Interviewer: Our target is the flagellar brake protein YcgR from Thauera aminoaromatica: MAELSTPSPASPAPLDGGRGDELEKFTLRGARQILQLLQDLITHRGLITAHTGGGHSFMTAVLKVDEERGRVVLDPSPDPQANRRALAAPRLTCVTQLDGIRIQFPLVGLGEGQDKGRPALFAPLPAEMLRLQRREFYRLQVPLAHELSCLLKAEDLARKPVEVSARVIDIGAGGVAVVVPTGAAEFVIGGTLPACRLALPDGEPIELDLEVRNLNRQTQRNGTEQLRVGLRFAALPRAADTRIQRYIFKTERALNAKARGGL

The starting binder is this nanobody: DVQLVESGGGLVQAGGSLRLSCAASGFTFSSDAMYWGRQAPGKGREWVSGISSSGGRTAYASSVKGRFTISRDNAKNTLYLQMNNLKPEDTALYYCARMWPSLVSYMAEYMQHWGQGTQVTVSS

The two are predicted to dock like this:
């Protein structure tokens, strides 16, 4: 659900307050529910963003659940520094989607080892998992073939104007997430990027103001680092909102048709 | 060994001013955006302001915009918050941070990069 007139669900203020209470109804704590959800993530081969702290994350996946030992097995990063940050972190916050539903869960006590002779990361099963099963939290994972982009009007490290064509990785009613090369531009959470242009397949790019809601230096599966920028739509015109919703709906239908049998 | 040490808090009358400082060490200060947050008694932590790594971009919560000014001195590894026209609702423990979580689920992983805070009390 979009916040009232201004803040989105991704708003940076407050840190701890009432959001925890609102999220309680989406929190799974039953061992059976948690195991089933983790198994569903394995079955759907979901990519997971594992946040290690300090604004760093890396891409991983759940390889298996060892129910007998009560552990989850994760794919390590090819970047040794990402693995070191993960092992040093007091907890990982894992974020992913399953059928468009946002899934979050903490892992504590992460260790390294081997699974079938290959390096792997291990952690006890999470004590809880968040499953945000509400339409307003939905984020469409943009198919790579669509090449959706957003032209950001930002500044570089020398405070000079720069235009960055950023790939859109997900889109929802309240905003987009994009990736840019680390160092391509400066961002600050809470900052506004005016007159950006979101390129949808069905017409002229949409001009809109964006607000930075999250920043994360993310190590990709190939080991390279990118900056993931979460952006909220500010003051979105109704016509633009309609086009975004239409794109989401059409793409969902197309993806669902493929999943049902390649028909 | 990340350390963030806030100072400059105190008791001030409504309408007054204070300047907070945050001394940073144990990381490359000039490479990170920095943030001020606050926590009033019995309430959650609230984002107050942020500044980009170069200082070229700033952002403020609507409740403080026009009254507070964030700045940084990268040569001294110091973050500042100038607070003018203070109001009783500004009473809180103020702290600086290297990152600000944008989602509830990220909170624990960001807490290790927060200072202990400096108390600001605004009397009416």
């Amino acid at each position: 659900m979009a916040e009232l007139s201004t803040p989105s669900p991704a708003s940076p203020a407050p840190l701890d307050g009432g959001r925890g209470d609102e999220l309680e109804k989406f929190t799974l704590r039953g061992a059976r529910q948690i195991l089933q959800l983790l198994q569903d993530l394995i079955t759907h081969r979901g990519l997971i963003t594992a946040h290690t702290g300090g604004g760093h994350s890396f891409m991983t996946a759940v390889l298996k659940v060892d129910e007998e030992r009560g552990r989850v097995v994760l794919d390590p990063s090819p970047d040794p520094q990402a693995n070191r940050r993960a092992l040093a972190a007091p907890r990982l916050t894992c974020v992913t989607q399953l059928d468009g539903i946002r899934i979050q869960f903490p892992l504590v006590g992460l260790g390294e080892g081997q699974d079938k002779g290959r390096p792997a990361l291990f952690a006890p099963l999470p004590a809880e998992m968040l499953r945000l099963q509400r339409r307003e939290f939905y984020r469409l994972q943009v198919p790579l073939a669509h090449e959706l982009s957003c032209l950001l009007k930002a500044e570089d490290l020398a405070r000079k104007p720069v235009e960055v064509s950023a790939r859109v990785i997900d889109i929802g009613a309240g905003g987009v997430a994009v990736v840019v090369p680390t160092g391509a531009a400066e961002f600050v959470i809470g900052g506004t990027l005016p007159a950006c242009r979101l390129a949808l397949p069905d017409g002229e790019p949409i001009e809109l103001d964006l607000e930075v809601r999250n920043l994360n230096r993310q190590t990709q599966r190939n080991g390279t680092e990118q900056l993931r920028v979460g952006l909220r739509f500010a003051a979105l015109p109704r016509a633009a909102d309609t086009r975004i919703q239409r794109y989401i709906f059409k793409t969902e239908r197309a993806l669902n048709a493929k999943a049902r049998g390649g028909l | 060994d990340v350390q963030l040490v806030e100072s400059g808090g105190g008791l001030v009358q409504a309408g007054g001013s204070l300047r907070l400082s945050c001394a940073a060490s144990g990381f490359t200060f000039s490479s990170d955006a920095m943030y001020w947050g606050r926590q009033a008694p019995g309430k959650g932590r609230e984002w107050v302001s942020g500044i980009s790594s170069s200082g070229g971009r700033t952002a403020y919560a609507s409740s403080v915009k026009g009254r507070f000014t964030i700045s940084r001195d990268n040569a001294k590894n110091t973050l500042y918050l100038q607070m003018n026209n203070l109001k009783p609702e500004d009473t809180a423990l103020y702290y600086c941070a290297r990152m600000w979580p944008s989602l509830v689920s990220y909170m624990a992983e960001y807490m290790q990069h927060w200072g202990q805070g400096t108390q600001v009390t605004v009397s009416s």

With each chain numbered sequentially, how does the nanobody sit?

Designer: All structures and binding effects here are model predictions, not experimental findings. Binder Tyr35, in CDR1, rests against target Val188 and Ile189, while framework Trp47 covers target Gly190. In CDR2, Ser52, Ser53 and Ser54 hydrogen-bond to target Glu186. CDR3 reaches target Gly54, Gly55 and Thr93.

Interviewer: Binder Asp32 and Arg57 form salt bridges with target Arg217 and Glu155 respectively, and Val104 in CDR3 grazes target Leu23. Is Asp32Tyr/Arg57Ser/Val104Asp better, worse or the same?

Designer: Far better, by prediction, so it becomes the parent sequence, the one we build on. The binder shifts and loses both salt bridges, but Asp104 forms a new one with target Arg213, and neighboring Leu103 bonds backbone to backbone with that arginine. This anchoring plausibly helps, though the three mutations cannot be judged separately.

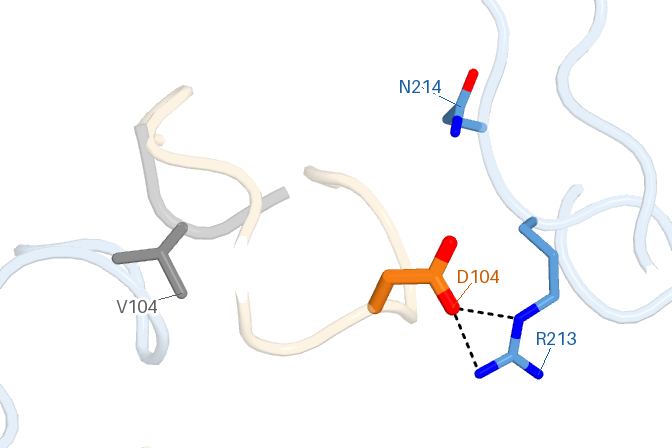
Val104Asp near target Arg213 and Asn214, with the old binder overlaid on the new pose, the old side chain gray, the new one orange and target residues blue. These views use one predicted model apiece and draw its polar contacts as dashes; the text counts only contacts that most of the models share.

Interviewer: Met99 in CDR3 lies against target Gly54 and Gly55. What would you expect from Met99Asp?

Designer: Expect roughly unchanged binding. Aspartate hydrogen-bonds to both glycine backbones, which may only repay the cost of taking a charge out of water. The parent sequence stays.

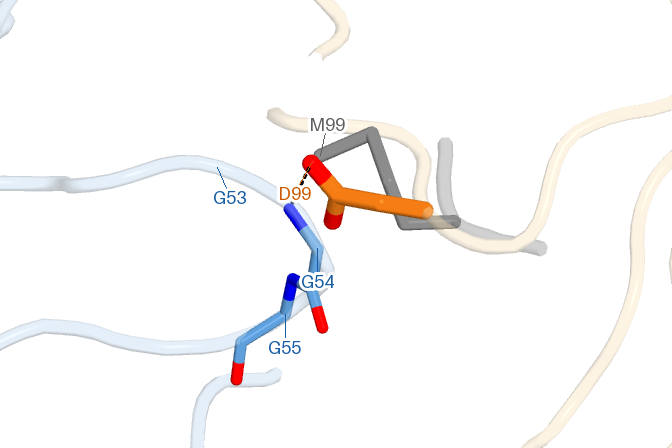
Met99Asp beside target Gly53, Gly54 and Gly55.

Interviewer: Binder Ser57 only brushes target Glu155 and Val188. Would Ser57Val/Met99Glu, which also replaces that methionine, be a stronger or weaker candidate?

Designer: Neither; it seems equivalent in the model. Val57 fits more closely against both target residues, and Glu99 touches target Gly54, but there is no net advantage and the pair is set aside.

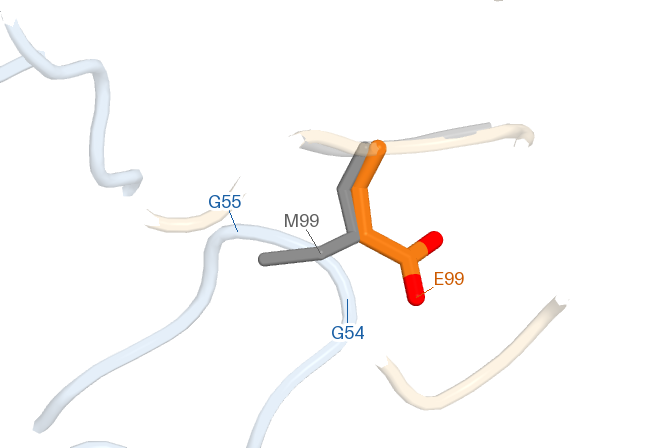
Met99Glu beside target Gly54 and Gly55.

Interviewer: Binder Asp104 pairs with target Arg213. Tyr106, also in CDR3, contacts target Arg102 and Phe137, and its backbone bonds to target Gln104. How does Asp104Trp/Tyr106Met compare with the parent sequence?

Designer: It is predicted to be far worse and is dropped. No reliable binding arrangement emerges. Losing both a salt bridge and an aromatic contact may leave CDR3 unanchored.

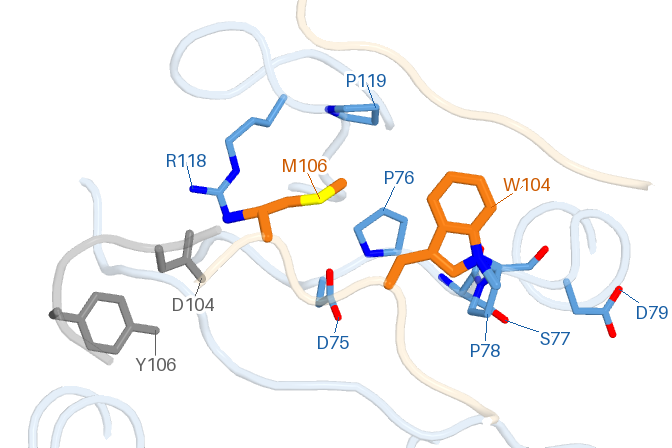
Asp104Trp/Tyr106Met near target Asp75, Asp79 and Arg118, with the old binder overlaid on the new pose.

Interviewer: Gly56 in CDR2 lightly touches target Glu155 and Arg159. What would you expect from Gly56Ala?

Designer: Expect much weaker binding. Alanine meets target Leu157 and Glu186, but the binder moves, breaking hydrogen bonds from its Ser53 to target Glu186 and its Ser54 to target Arg159. The loop probably needs glycine's small size or backbone freedom, and we keep it.

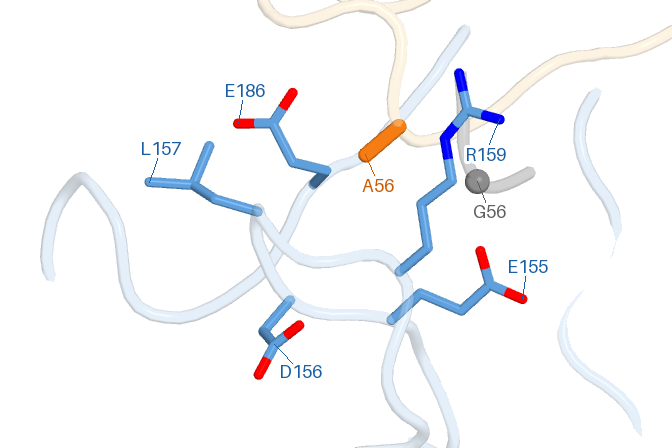
Gly56Ala among target Glu155, Leu157, Arg159 and Glu186.

Interviewer: Binder Ser52 hydrogen-bonds to target Glu186, and Met99 still lies on the target's glycine pair. Would Ser52Thr/Met99Glu be stronger or weaker?

Designer: Slightly stronger, the prediction suggests, and both mutations enter the parent sequence. Thr52 loses the hydrogen bond here but rests against target Glu186 and Val188, while Glu99 contacts target Gly54. Threonine's extra methyl may suit the valine, although neither mutation is assessed alone.

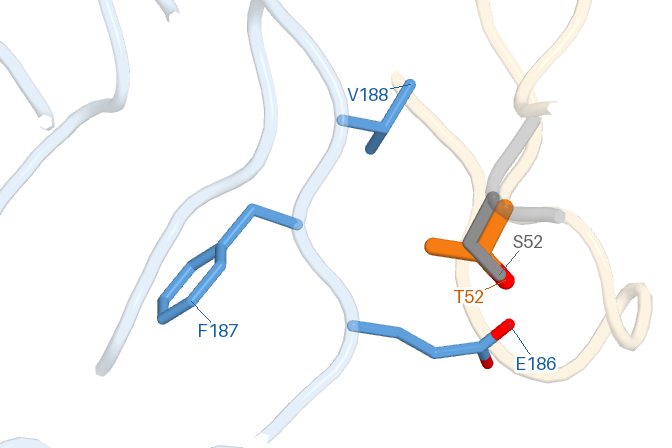
Ser52Thr beside target Glu186, Phe187 and Val188.

Interviewer: In CDR3, Trp100 skims target Ile189 and Met107 leans on target His51. Is Trp100Phe/Met107Leu better, worse or the same?

Designer: Worse, as modelled, so neither is kept. Both new side chains make only glancing contacts, and the shifted binder loses the salt bridge between its Asp104 and target Arg213. One or both old residues may help hold the loop in position.

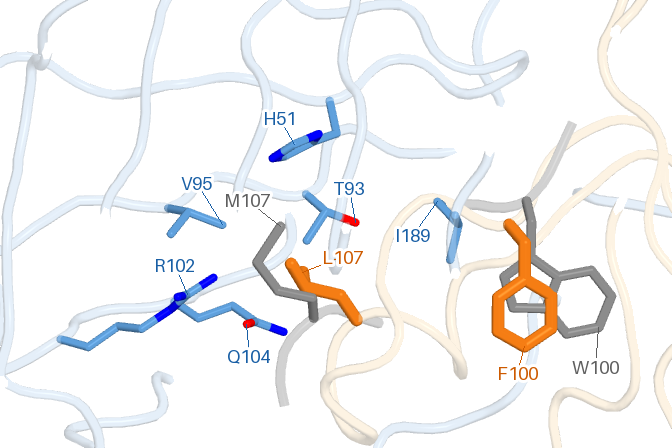
Trp100Phe/Met107Leu with target His51, Thr93, Gln104 and Ile189.

Interviewer: Binder Tyr35 covers target Val188 and Ile189 and hydrogen-bonds to the latter's backbone. What would you expect from Tyr35Ile/Met107Glu, which also replaces the methionine at target His51?

Designer: Expect far weaker binding. The model finds no convincing placement, and the parent sequence stands. Isoleucine cannot supply tyrosine's hydrogen bond, and glutamate puts a charge at a nonpolar position. Either could be responsible.

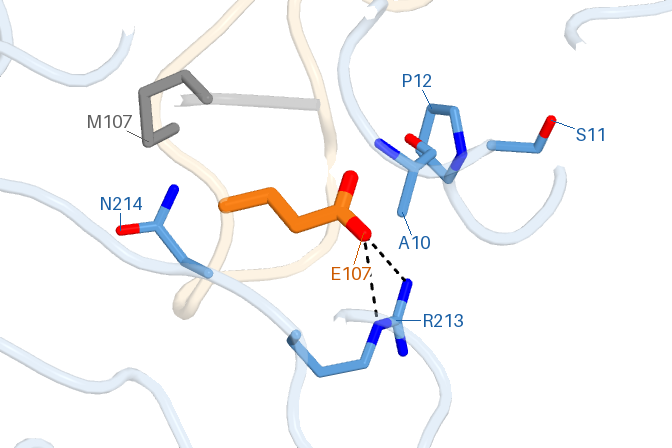
Met107Glu near target Ala10, Arg213 and Asn214, with the old binder overlaid on the new pose.

Interviewer: Ser105 in CDR3 touches target Arg19, and binder Met107 remains on target His51. Would Ser105Ala/Met107Ile be a stronger or weaker candidate?

Designer: Slightly stronger in the prediction, so both carry forward. In an adjusted pose, Ala105 just reaches target Asp16, and Ile107 brushes target Arg102, Gln104 and Asn214. Such faint contacts do not explain the gain.

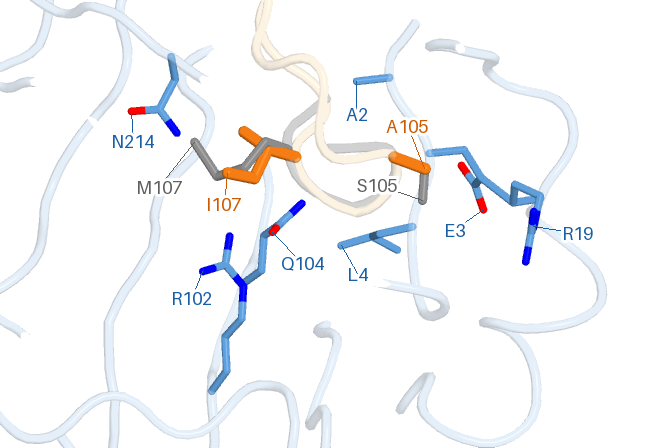
Ser105Ala/Met107Ile with target Arg19, Arg102, Gln104 and Asn214.

Interviewer: Tyr35His/Ile107Met changes that lightly engaged isoleucine and the tyrosine on target Val188 and Ile189. Is it better, worse or the same?

Designer: Far worse, computationally, with no dependable pose, so it is discarded. Earlier parent sequences tolerate Met107, which points suspicion at binder position 35. Histidine may be too short and polar to stand in for tyrosine.

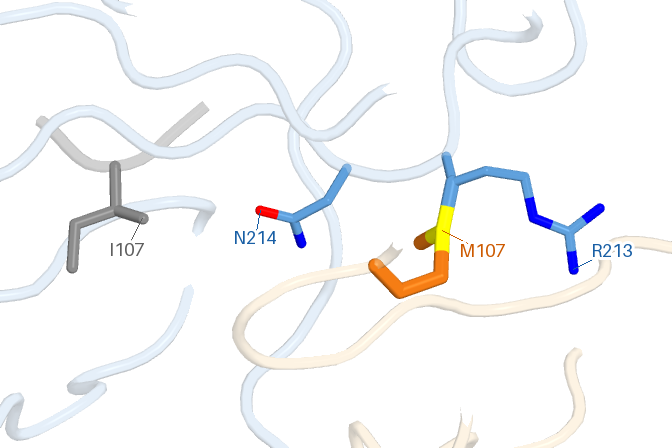
Ile107Met near target Arg213 and Asn214, with the old binder overlaid on the new pose.

Interviewer: Binder Tyr106 sits against target Arg102 and Phe137, with its backbone bond to target Gln104. What would you expect from Tyr106Met alone?

Designer: Expect weaker binding, likely. Methionine finds target Leu23, Leu130, Leu132 and Phe137, but the binder shifts and loses backbone hydrogen bonds to target Glu186 and Thr93. The rigid ring may position CDR3 better than a flexible chain does. Tyrosine stays.

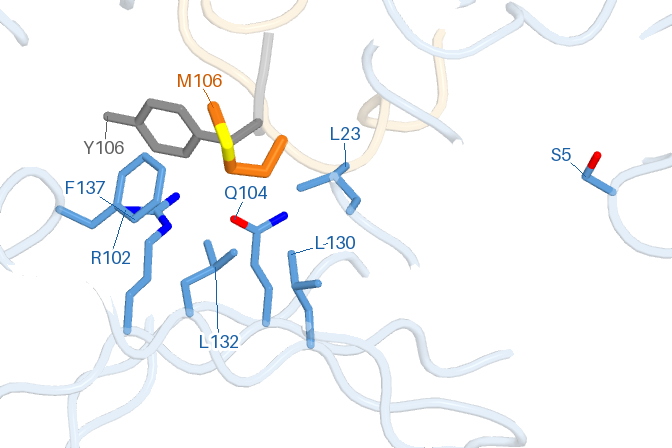
Tyr106Met among target Leu23, Arg102, Leu130, Leu132 and Phe137.

Interviewer: Leu103 in CDR3 nestles against target Ile189 and Arg213, bonding to the arginine through its backbone. Would Leu103Phe be stronger or weaker?

Designer: Stronger, according to the model, and it joins the parent sequence. Phenylalanine keeps both neighbors and the backbone pairing, and also reaches target Gly190. As the pose adjusts, binder Thr52, Ser102 and Ile107 gain hydrogen bonds to target Glu186, Asn214 and Gln104 respectively, though binder Ser53 loses its backbone bond. The broader ring probably fills this patch better.

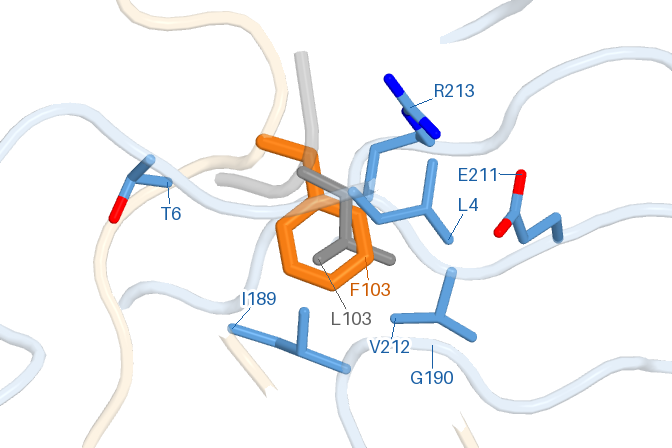
Leu103Phe beside target Ile189, Gly190 and Arg213.

Interviewer: Binder Ser54 bonds to target Glu186 through its hydroxyl, and to target Arg159 and Glu186 through its backbone. Is Ser54Arg better, worse or the same?

Designer: About the same, by prediction, so serine remains. Arginine lies along target Leu157, Arg159 and Glu186 without forming a salt bridge. The added packing may be offset by hydrogen bonds lost here and elsewhere.

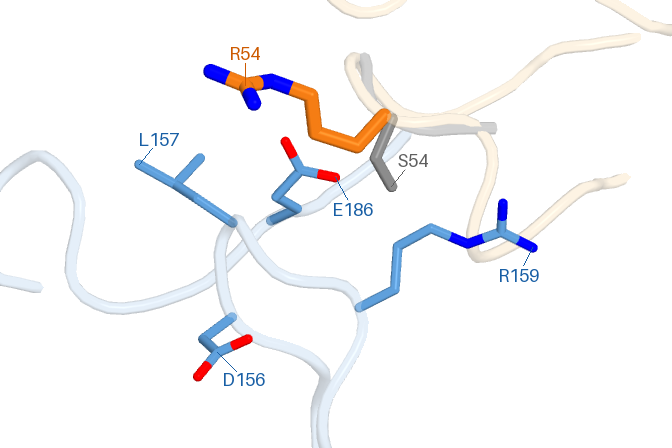
Ser54Arg near target Asp156, Leu157, Arg159 and Glu186.

Interviewer: Binder Asp104 holds its salt bridge to target Arg213, while His113 in CDR3 hardly reaches target Gly54. What would you expect from Asp104Tyr/His113Ser?

Designer: Expect weaker binding, so neither is adopted. Tyr104 turns to target His51 and Thr93, hydrogen-bonding to the histidine, and Ser113 has no lasting contact. Binder Ser102 and Phe103 also let go of target Asn214 and Ile189. Losing the charge pair is the likeliest cause, though the second mutation may contribute.

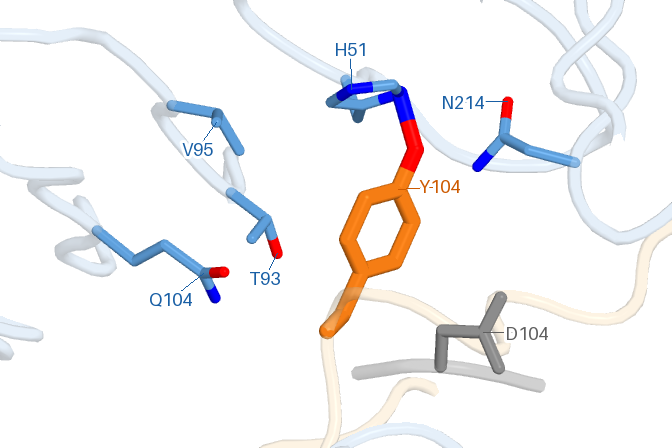
Asp104Tyr with target His51, Thr93, Val95, Gln104 and Asn214.

Interviewer: Which design ranks highest overall?

Designer: The one carrying Asp32Tyr/Ser52Thr/Arg57Ser/Met99Glu/Leu103Phe/Val104Asp/Ser105Ala/Met107Ile. It is predicted to bind far better than the start, with a confidently modelled interface.

Its sequence is: DVQLVESGGGLVQAGGSLRLSCAASGFTFSSYAMYWGRQAPGKGREWVSGITSSGGSTAYASSVKGRFTISRDNAKNTLYLQMNNLKPEDTALYYCAREWPSFDAYIAEYMQHWGQGTQVTVSS

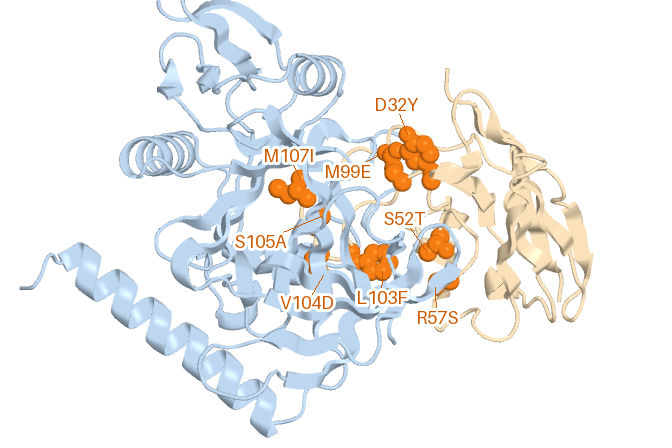
The whole final complex, with the target pale blue, the binder pale orange and side chains that differ from the start as orange spheres.

Interviewer: What does this target want from a binder?

Designer: The predictions favor a grip on two target stretches, Glu186 to Gly190 and Arg213 to Asn214. For the first, they favor binder Tyr35 for packing and a hydrogen bond, small hydroxyl side chains at 52 to 54, and glycine at 56. For the second, they favor binder Ser102, an aromatic ring at 103 spanning both stretches, and aspartate at 104 facing the arginine. Binder Tyr106 and Ile107 add nonpolar packing and backbone bonds to target Gln104.

Binder position 99 appears tolerant of methionine or an acid, and 54 accepts arginine without benefit. The predictions argue against enlarging Gly56 or trading Tyr106 for methionine. Designs replacing Tyr35 or Asp104 also fall behind, though each carries a second mutation. New contacts generally seem to help most when the existing anchors stay in place.